Nanobody design against a nucleotidyltransferase domain protein from Olsenella

The target, from Olsenella sp. YH-ols2217, possibly one domain of a larger protein: MVLTIDRITQAVHSACRGRPVSAAFLFGSYARGEATAESDVDLRIECTGCYRFSDVLDIQEALERELGLSVDVLSKPKRLMAPEFRAALDRDERLICVTQ

The starting nanobody: QVQLVESGGGLVQAGGSLRLSCAASGIDVDLLRSAWYRQDPGKQRALVARIGFDDYARYDDSVKGRFTISRDNAKNTVHLQMNSLKPEDTAVYYCNARDSVYSKNYWGQGTQVTVSS

Backbone model:
Amino acid sequence: MVLTIDRITQAVHSACRGRPVSAAFLFGSYARGEATAESDVDLRIECTGCYRFSDVLDIQEALERELGLSVDVLSKPKRLMAPEFRAALDRDERLICVTQ
Amino acid sequence: QVQLVESGGGLVQAGGSLRLSCAASGIDVDLLRSAWYRQDPGKQRALVARIGFDDYARYDDSVKGRFTISRDNAKNTVHLQMNSLKPEDTAVYYCNARDSVYSKNYWGQGTQVTVSS
């Protein structure tokens, strides 16, 4: 099953509520419009200062439960990423959620 | 080119342990999802264990508590520590790595694990 961006956005907004997340970005095949029934949902989150690793795990598990697909959540700051990976993210990622 | 090479399979008695290794070349494993799958004759490959970008590990219920997946970024390897092995764990085990940026999957050739009674 290939999910719509709207469906993913709704689930991400719900999963991030009340957690120290400032923004969420979709990347990978979903962001490029190339998703298939076998595709995982790839998400990058930007976190506020009180973030804990358990927040990443909880978000990932909640999304997988709600969407019925594998979800990979990346929380590593871009400055710590390999240059080629950063460049690919900058090219492809789509902002799907901002907390106010 | 990307290659994944599994090692560490073999014959072991029930209750024993094996450590499978997956050596990657041509791809950096620290920004990939990596996984171990098993294949029984006549069946599709089934997920055994998965390790994500932030070292979060997930396991099939049948192996939870007995198997541990880990990543060694310095050696560019992924491991599956298999403890308390049972005859039903007998299968060909495959290493998988997924490039989330380009949505490509890479597979090793498989390694046989055989657990005798």

The site on the target includes an acidic cluster (Asp40, Asp42, Asp72), a helical face running from Phe53 to Glu64, and hydrophobic side chains such as Phe27, Leu74, Phe85 and Leu89, along with the basic Arg32 and Lys76. Numbering is sequential along each chain, with no antibody scheme. Mutations are always in the nanobody, and target residues are marked as such. Every structure and outcome here is a model's prediction, not an experimental measurement.

1. The first round changes Asp54 to Glu in CDR2. The starting design has no reliable pose, so the aspartate has no contacts to assign. Predicted binding is stronger, and this becomes the current lead. Glu54 packs against target Phe53 and Leu74 and hydrogen bonds to target Ser75, including its backbone. The extra methylene may let it pack while placing its carboxylate.

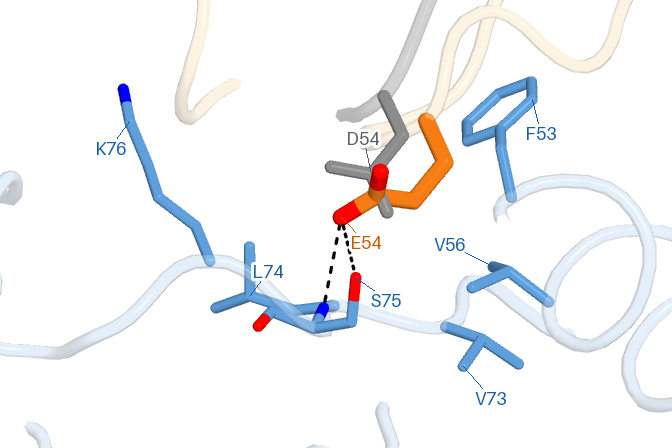
Asp54 to Glu near target Phe53, Leu74 and Ser75, with the old side chain gray, the new one orange and target residues blue. Here and below, any dashes link polar atoms that lie close in one sampled model; only those that persist from model to model count as bonds in the text.

2. Tyr56 to His in CDR2 comes with Ser100 to Thr and Val101 to Glu in CDR3. Tyr56 lies on target Leu57 and Gln60, Ser100 hydrogen bonds to target Asp42 and Arg32, and Val101 rests on target Phe85 and Ala88. The combination is disfavored by the calculation. The model can no longer place the nanobody with confidence. A charge in valine's hydrophobic niche is a plausible cause, though it is not tested alone.

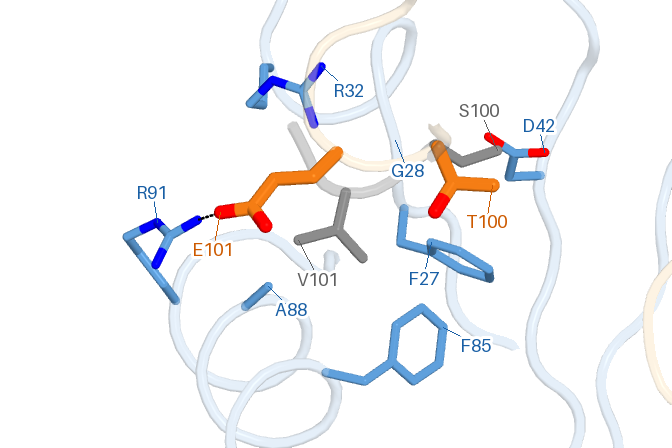
Val101 to Glu and Ser100 to Thr, with target Arg32, Asp42, Phe85 and Ala88.

3. Next is Arg58 to Lys, at a CDR2 salt bridge with target Glu64. Predicted binding is about the same, and the current lead stays. Lysine keeps the bridge, so either cation seems to serve.

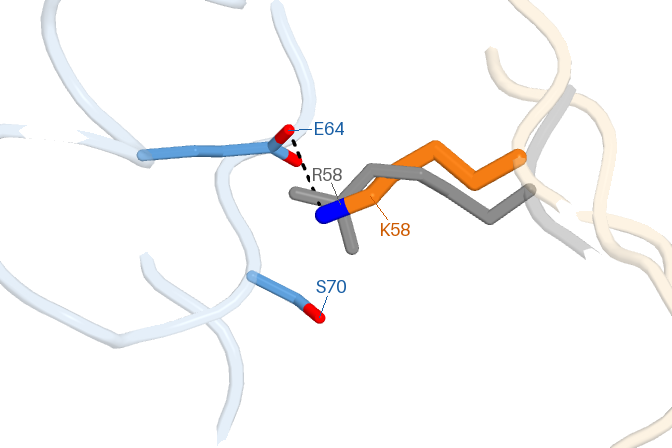
Arg58 to Lys, with target Glu64 and Ser70.

4. Tyr56 to Phe removes the hydroxyl from the ring lying on target Leu57 and Gln60. The calculation shows no real preference, so tyrosine is retained. Phenylalanine packs on the same residues, suggesting that the hydroxyl adds little.

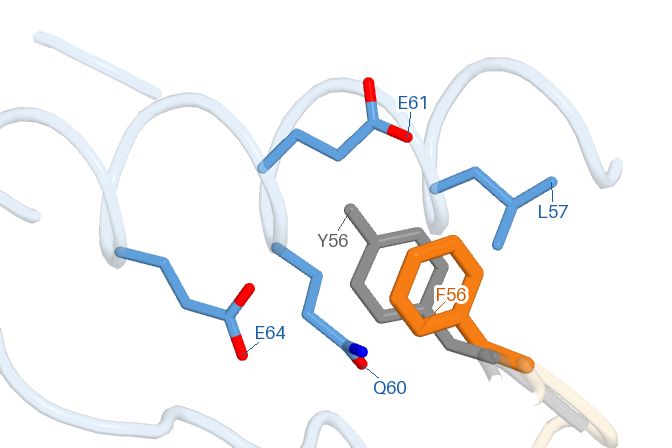
Tyr56 to Phe, with target Leu57, Gln60, Glu61 and Glu64.

5. In CDR3, Asp99 to Tyr is paired with Ser100 to Ala. Asp99 has no persistent contact, while Ser100 hydrogen bonds to target Asp42 and, through its backbone, to target Arg32. The pair is expected to enhance affinity and is carried forward. Tyr99 reaches target Phe85, Ala100 packs on target Asp42, and Val101 gains target Leu89. Added hydrophobic contact probably outweighs the lost serine hydroxyl, although neither mutation can be credited separately.

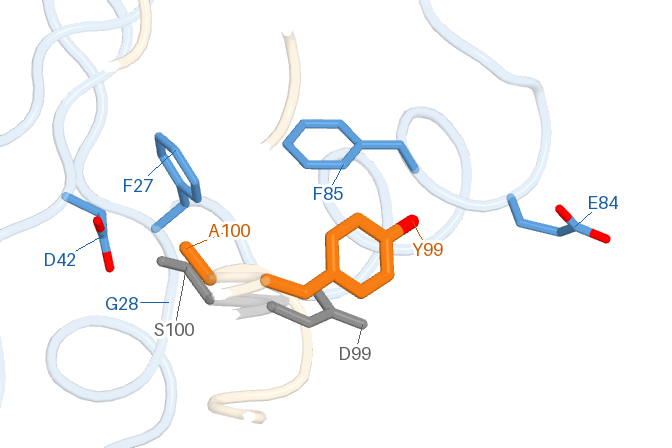
Asp99 to Tyr and Ser100 to Ala, with target Phe27, Asp42 and Phe85.

6. Tyr102 to Phe alters a CDR3 ring that touches target Ala88. Expected affinity hardly moves, and the mutation is not kept. Phe102 adds contact with target Glu84, to no evident benefit.

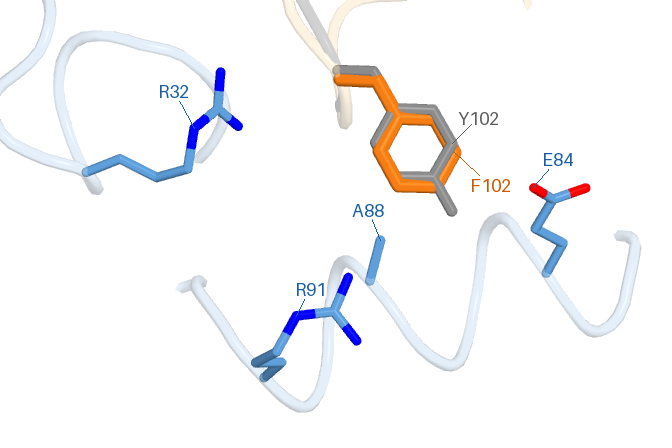
Tyr102 to Phe, with target Glu84, Ala88 and Arg91.

7. This round combines Glu54 to Asp with Arg58 to Thr. Glu54 now packs on target Phe53 and Val56 and bonds to target Ser75, and Arg58 pairs with target Glu64. The variant is inferior by the score. Asp54 keeps the hydrogen bonds but loses the packing, and Thr58 makes no lasting contact. Both side chains may simply be too short, and threonine also lacks the charge.

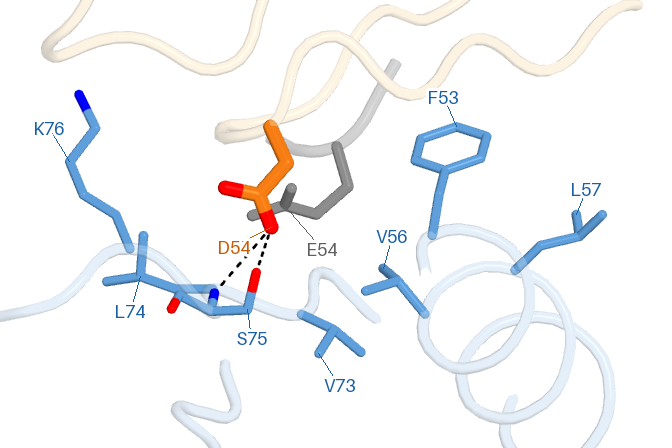
Glu54 to Asp, with target Phe53, Val56 and Ser75.

8. Tyr56 to Gly, Arg58 to Asp and Arg98 to His are made together. Tyr56 covers target Leu57 and Gln60, Arg58 bridges to target Glu64, and Arg98 in CDR3 engages the target's acidic cluster. The set is predicted to weaken binding. Gly56 only grazes the helix, His98 loses the cluster, and Asp58 puts a negative charge beside target Glu64. Any of these could contribute.

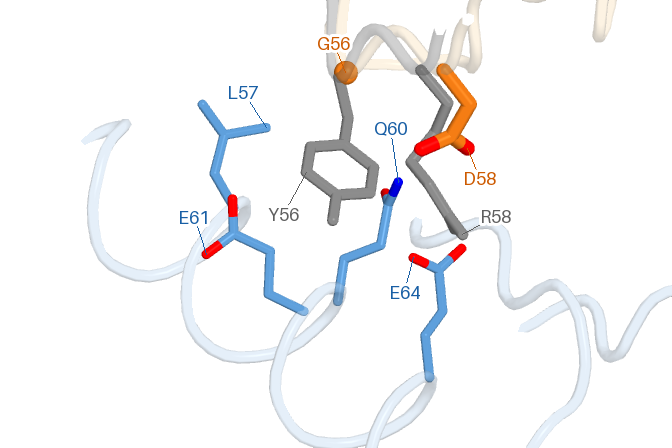
Tyr56 to Gly and Arg58 to Asp, with target Leu57, Gln60 and Glu64.

9. The mutations here are Arg50 to Lys, Tyr56 to Glu and Ser103 to Asp. Arg50 in CDR2 pairs with target Asp40 and Asp72 and hydrogen bonds to target Ser70. Tyr56 sits on the target helix, and Ser103 in CDR3 bonds to target Arg32. Predicted binding is weaker. Lys50 keeps the hydrogen bond without the salt bridges, Glu56 still packs, and Asp103 scarcely reaches target Arg32. Arginine's broad guanidinium may be better at spanning neighboring carboxylates.

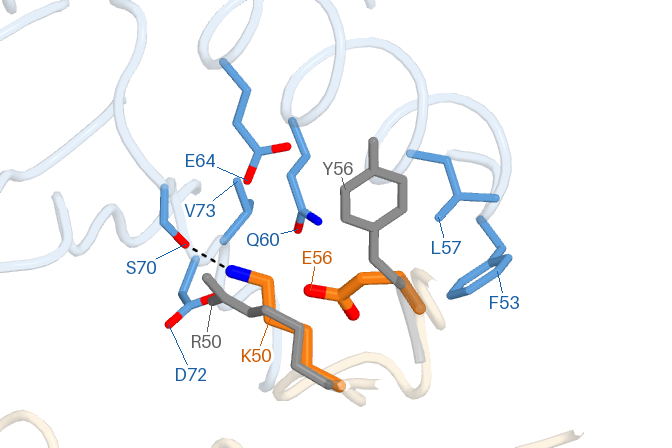
Tyr56 to Glu and Arg50 to Lys, with target Leu57, Gln60, Ser70 and Asp72.

10. Arg58 to Lys returns, alongside Tyr99 to Leu and Asn105 to Asp. Arg58 pairs with target Glu64, Tyr99 packs on target Phe85, and Asn105 in CDR3 has no stable partner. The result is superior by the score and becomes the current lead. Lys58 and Leu99 keep those partners, and Asp105 remains unengaged. Elsewhere, Tyr56 gains a hydrogen bond to target Glu64, while Arg98 loses its bridge to target Asp40. The contacts do not clearly explain the gain.

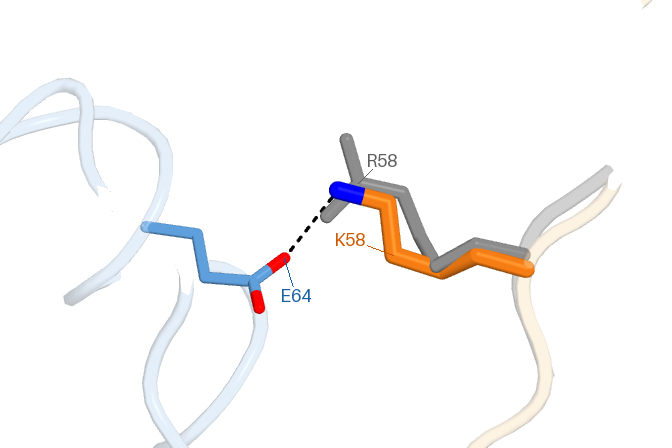
Arg58 to Lys, with target Glu64.

11. Leu31 to Tyr in CDR1 accompanies Val101 to Leu. Both old residues touch target Phe85, and Val101 also packs on target Phe27, Ala88 and Leu89. The pair is expected to reduce affinity sharply. Leu101 keeps valine's partners and Tyr31 adds a hydrogen bond to the backbone of target Ala82, but Leu99 loses target Phe85. The larger side chains may crowd this patch.

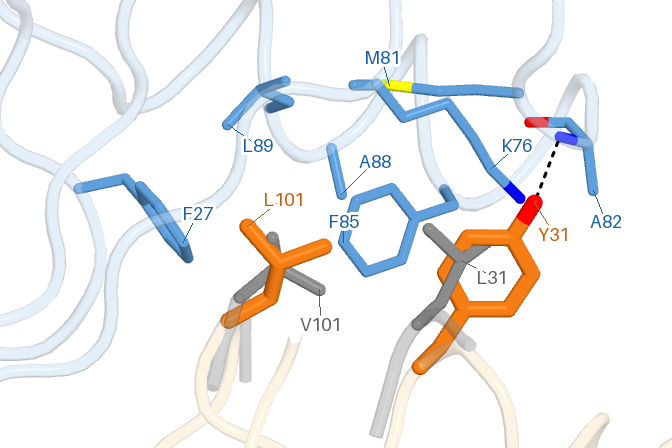
Val101 to Leu and Leu31 to Tyr, with target Phe27, Ala82, Phe85 and Leu89.

12. Asp55 to Gly in CDR2 is tried with Arg98 to Tyr. Asp55 just brushes target Phe53, and Arg98 by now has no consistent contact. Predicted binding is much stronger, and both mutations are carried forward. Neither new residue holds onto the target. Instead, Arg33 in CDR1 gains packing on target Asp40 and a salt bridge to target Asp42, and the backbone of nanobody Phe53 bonds to target Asp72, while Arg50 gives up target Ser70 and Asp72. The effect looks indirect: glycine may relax the CDR2 turn, or removing Arg98 may make room for Arg33.

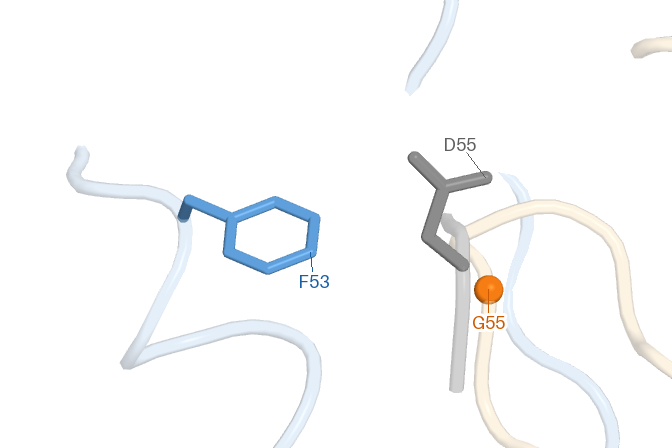
Asp55 to Gly, with target Phe53.

13. Nanobody Phe53 to Leu replaces a CDR2 ring packed against target Phe27, Asp72, Val73 and Leu74. The calculation disfavors it. Leucine keeps the backbone hydrogen bond to target Asp72 but no longer packs on target Phe27 or Val73. Since this is the only mutation, the ring's size and shape probably matter.

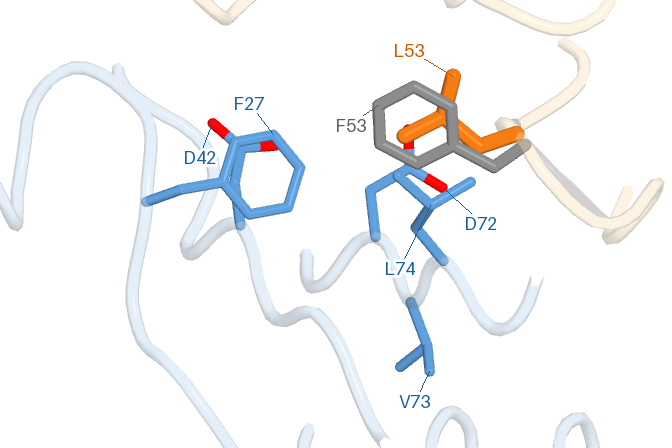
Nanobody Phe53 to Leu, with target Phe27, Asp72, Val73 and Leu74.

14. Leu31 to Lys is joined by Tyr56 to His. Leu31 lies on target Met81 and Phe85, and Tyr56 on target Leu57 and Gln60. The design is markedly inferior by the score. His56 keeps its packing and adds a hydrogen bond to target Gln60, whereas Lys31 loses target Met81. A cation on a hydrophobic patch near target Lys76 is the likelier problem, though histidine may share the cost.

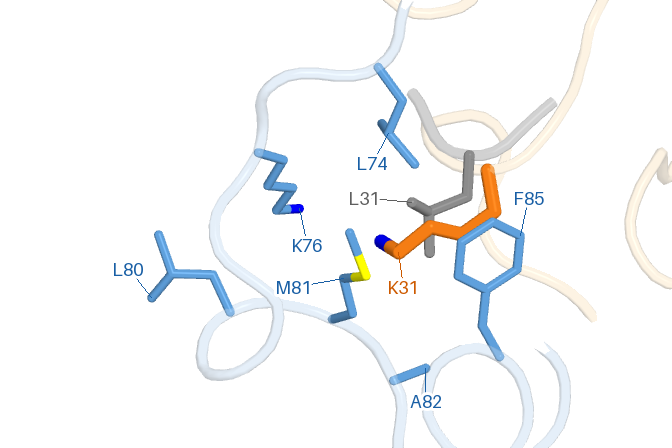
Leu31 to Lys, with target Lys76, Met81 and Phe85.

15. Asp30 to Glu, Tyr56 to Trp and Val101 to Met each enlarge a side chain. Asp30 in CDR1 pairs with target Lys76, Tyr56 lies on target Leu57 and Gln60, and Val101 fills the niche by target Phe85. Together they are predicted to weaken binding greatly. Glu30 keeps the salt bridge, but Trp56 loses target Gln60 and Met101 loses target Ala88. As in round 11, extra bulk may spoil a close fit.

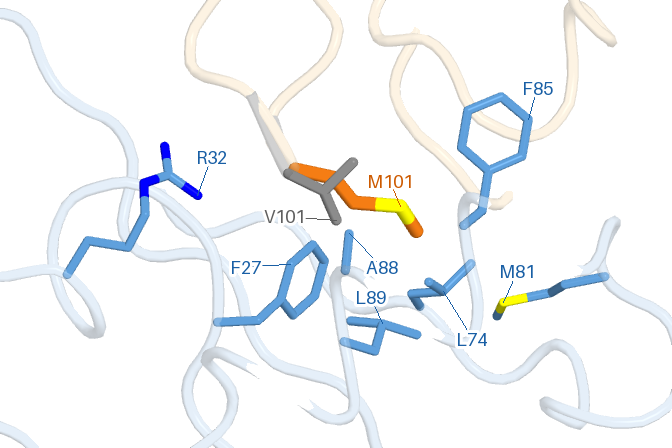
Val101 to Met, with target Phe27, Phe85, Ala88 and Leu89.

16. Tyr56 to Phe is revisited with Ser103 to Leu. The tyrosine packs on target Leu57 and Gln60, and the serine bonds to target Arg32. Predicted binding is essentially unchanged, and neither is adopted. Phe56 shifts toward target Glu61, and Leu103 spreads over target Gly28, Ser29, Arg32 and Glu34. The new packing may just offset the hydrogen bonds to target Arg32 lost by Ser103 and Ala100.

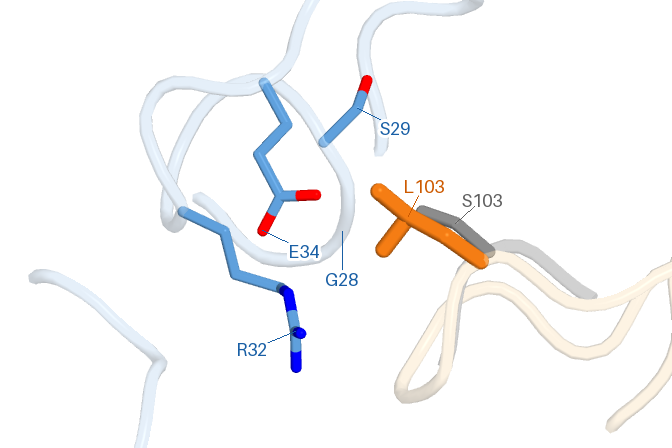
Ser103 to Leu, with target Gly28, Ser29, Arg32 and Glu34.

17. Arg33 to Leu changes the residue that forms salt bridges with target Asp40, Asp42 and Asp72. This is expected to reduce affinity. Leu33 only packs on target Asp72, and the backbone hydrogen bonds of nanobody Phe53 and Ala100 disappear. Arg50 picks up target Asp72, apparently without making up for the missing charge.

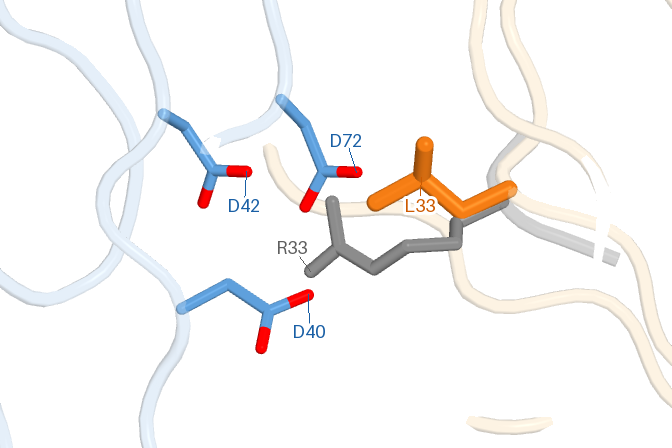
Arg33 to Leu, with target Asp40, Asp42 and Asp72.

18. Lys58 to Gly is combined with Leu99 to Ala. Lys58 binds target Glu64 and Ser70, and Leu99 packs on target Phe85. The calculation strongly disfavors the pair. Neither small residue keeps a regular contact, so the penalty probably reflects the missing salt bridge, the missing packing, or both.

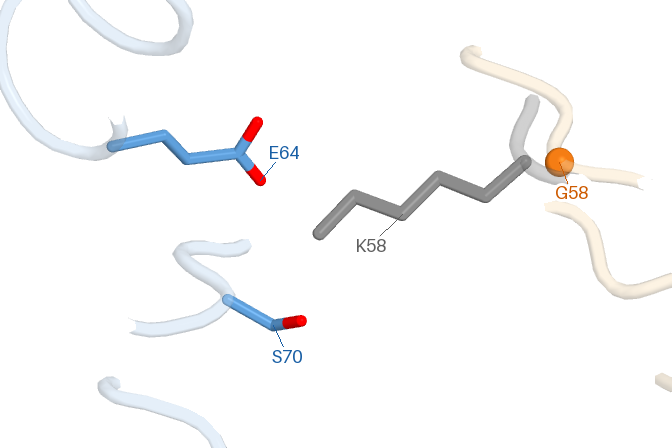
Lys58 to Gly, with target Glu64 and Ser70.

19. This round makes Asp30 to Thr, Leu31 to Met and Arg50 to Asn. Asp30 pairs with target Lys76, Leu31 covers target Met81 and Phe85, and Arg50 pairs with target Asp40. Predicted binding is far weaker. Thr30 offers target Lys76 only a hydrogen bond, and Asn50 disengages. Met31 extends to target Leu74 and Lys76, but the wider packing seemingly cannot replace the charge pairs.

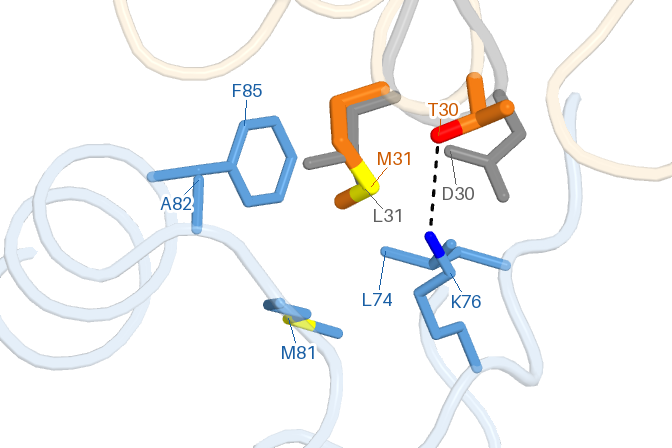
Leu31 to Met and Asp30 to Thr, with target Leu74, Lys76, Met81 and Phe85.

The best design overall comes from round 12. It carries Asp54 to Glu, Asp55 to Gly, Arg58 to Lys, Arg98 to Tyr, Asp99 to Leu, Ser100 to Ala and Asn105 to Asp. It has a confidently modelled interface and is predicted to bind far more strongly than the start.

Its sequence: QVQLVESGGGLVQAGGSLRLSCAASGIDVDLLRSAWYRQDPGKQRALVARIGFEGYAKYDDSVKGRFTISRDNAKNTVHLQMNSLKPEDTAVYYCNAYLAVYSKDYWGQGTQVTVSS

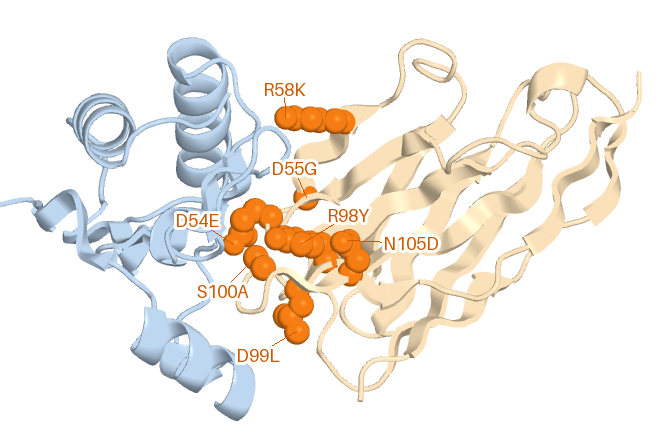
The final complex, with the target pale blue, the nanobody pale orange and side chains that differ from the start as orange spheres.

Against this target, the predictions favor matched charges around closely fitted hydrophobic contacts. The target's acidic cluster is best served by nanobody Arg33 and Arg50, target Glu64 by lysine or arginine at 58, and target Lys76 by acidic residues at 28 and 30. An aromatic ring at nanobody position 53 suits target Phe27, Val73 and Leu74, and Glu54 combines packing with hydrogen bonds to target Ser75. Tyrosine or phenylalanine at 56 covers the target helix. Around target Phe85, the preference is for moderate aliphatic side chains, namely Leu31, Leu99 and Val101, while the CDR3 backbone bonds to target Arg32. Gly55 and Tyr98 are favored as a pair despite making no steady contact.

The predictions argue against removing the salt bridges, shrinking 53 or 99, and adding charge or bulk at 31 and 101. Only the cases for Arg33, Phe53 and Glu54 rest on single mutations that changed the outcome, so the other preferences are less certain.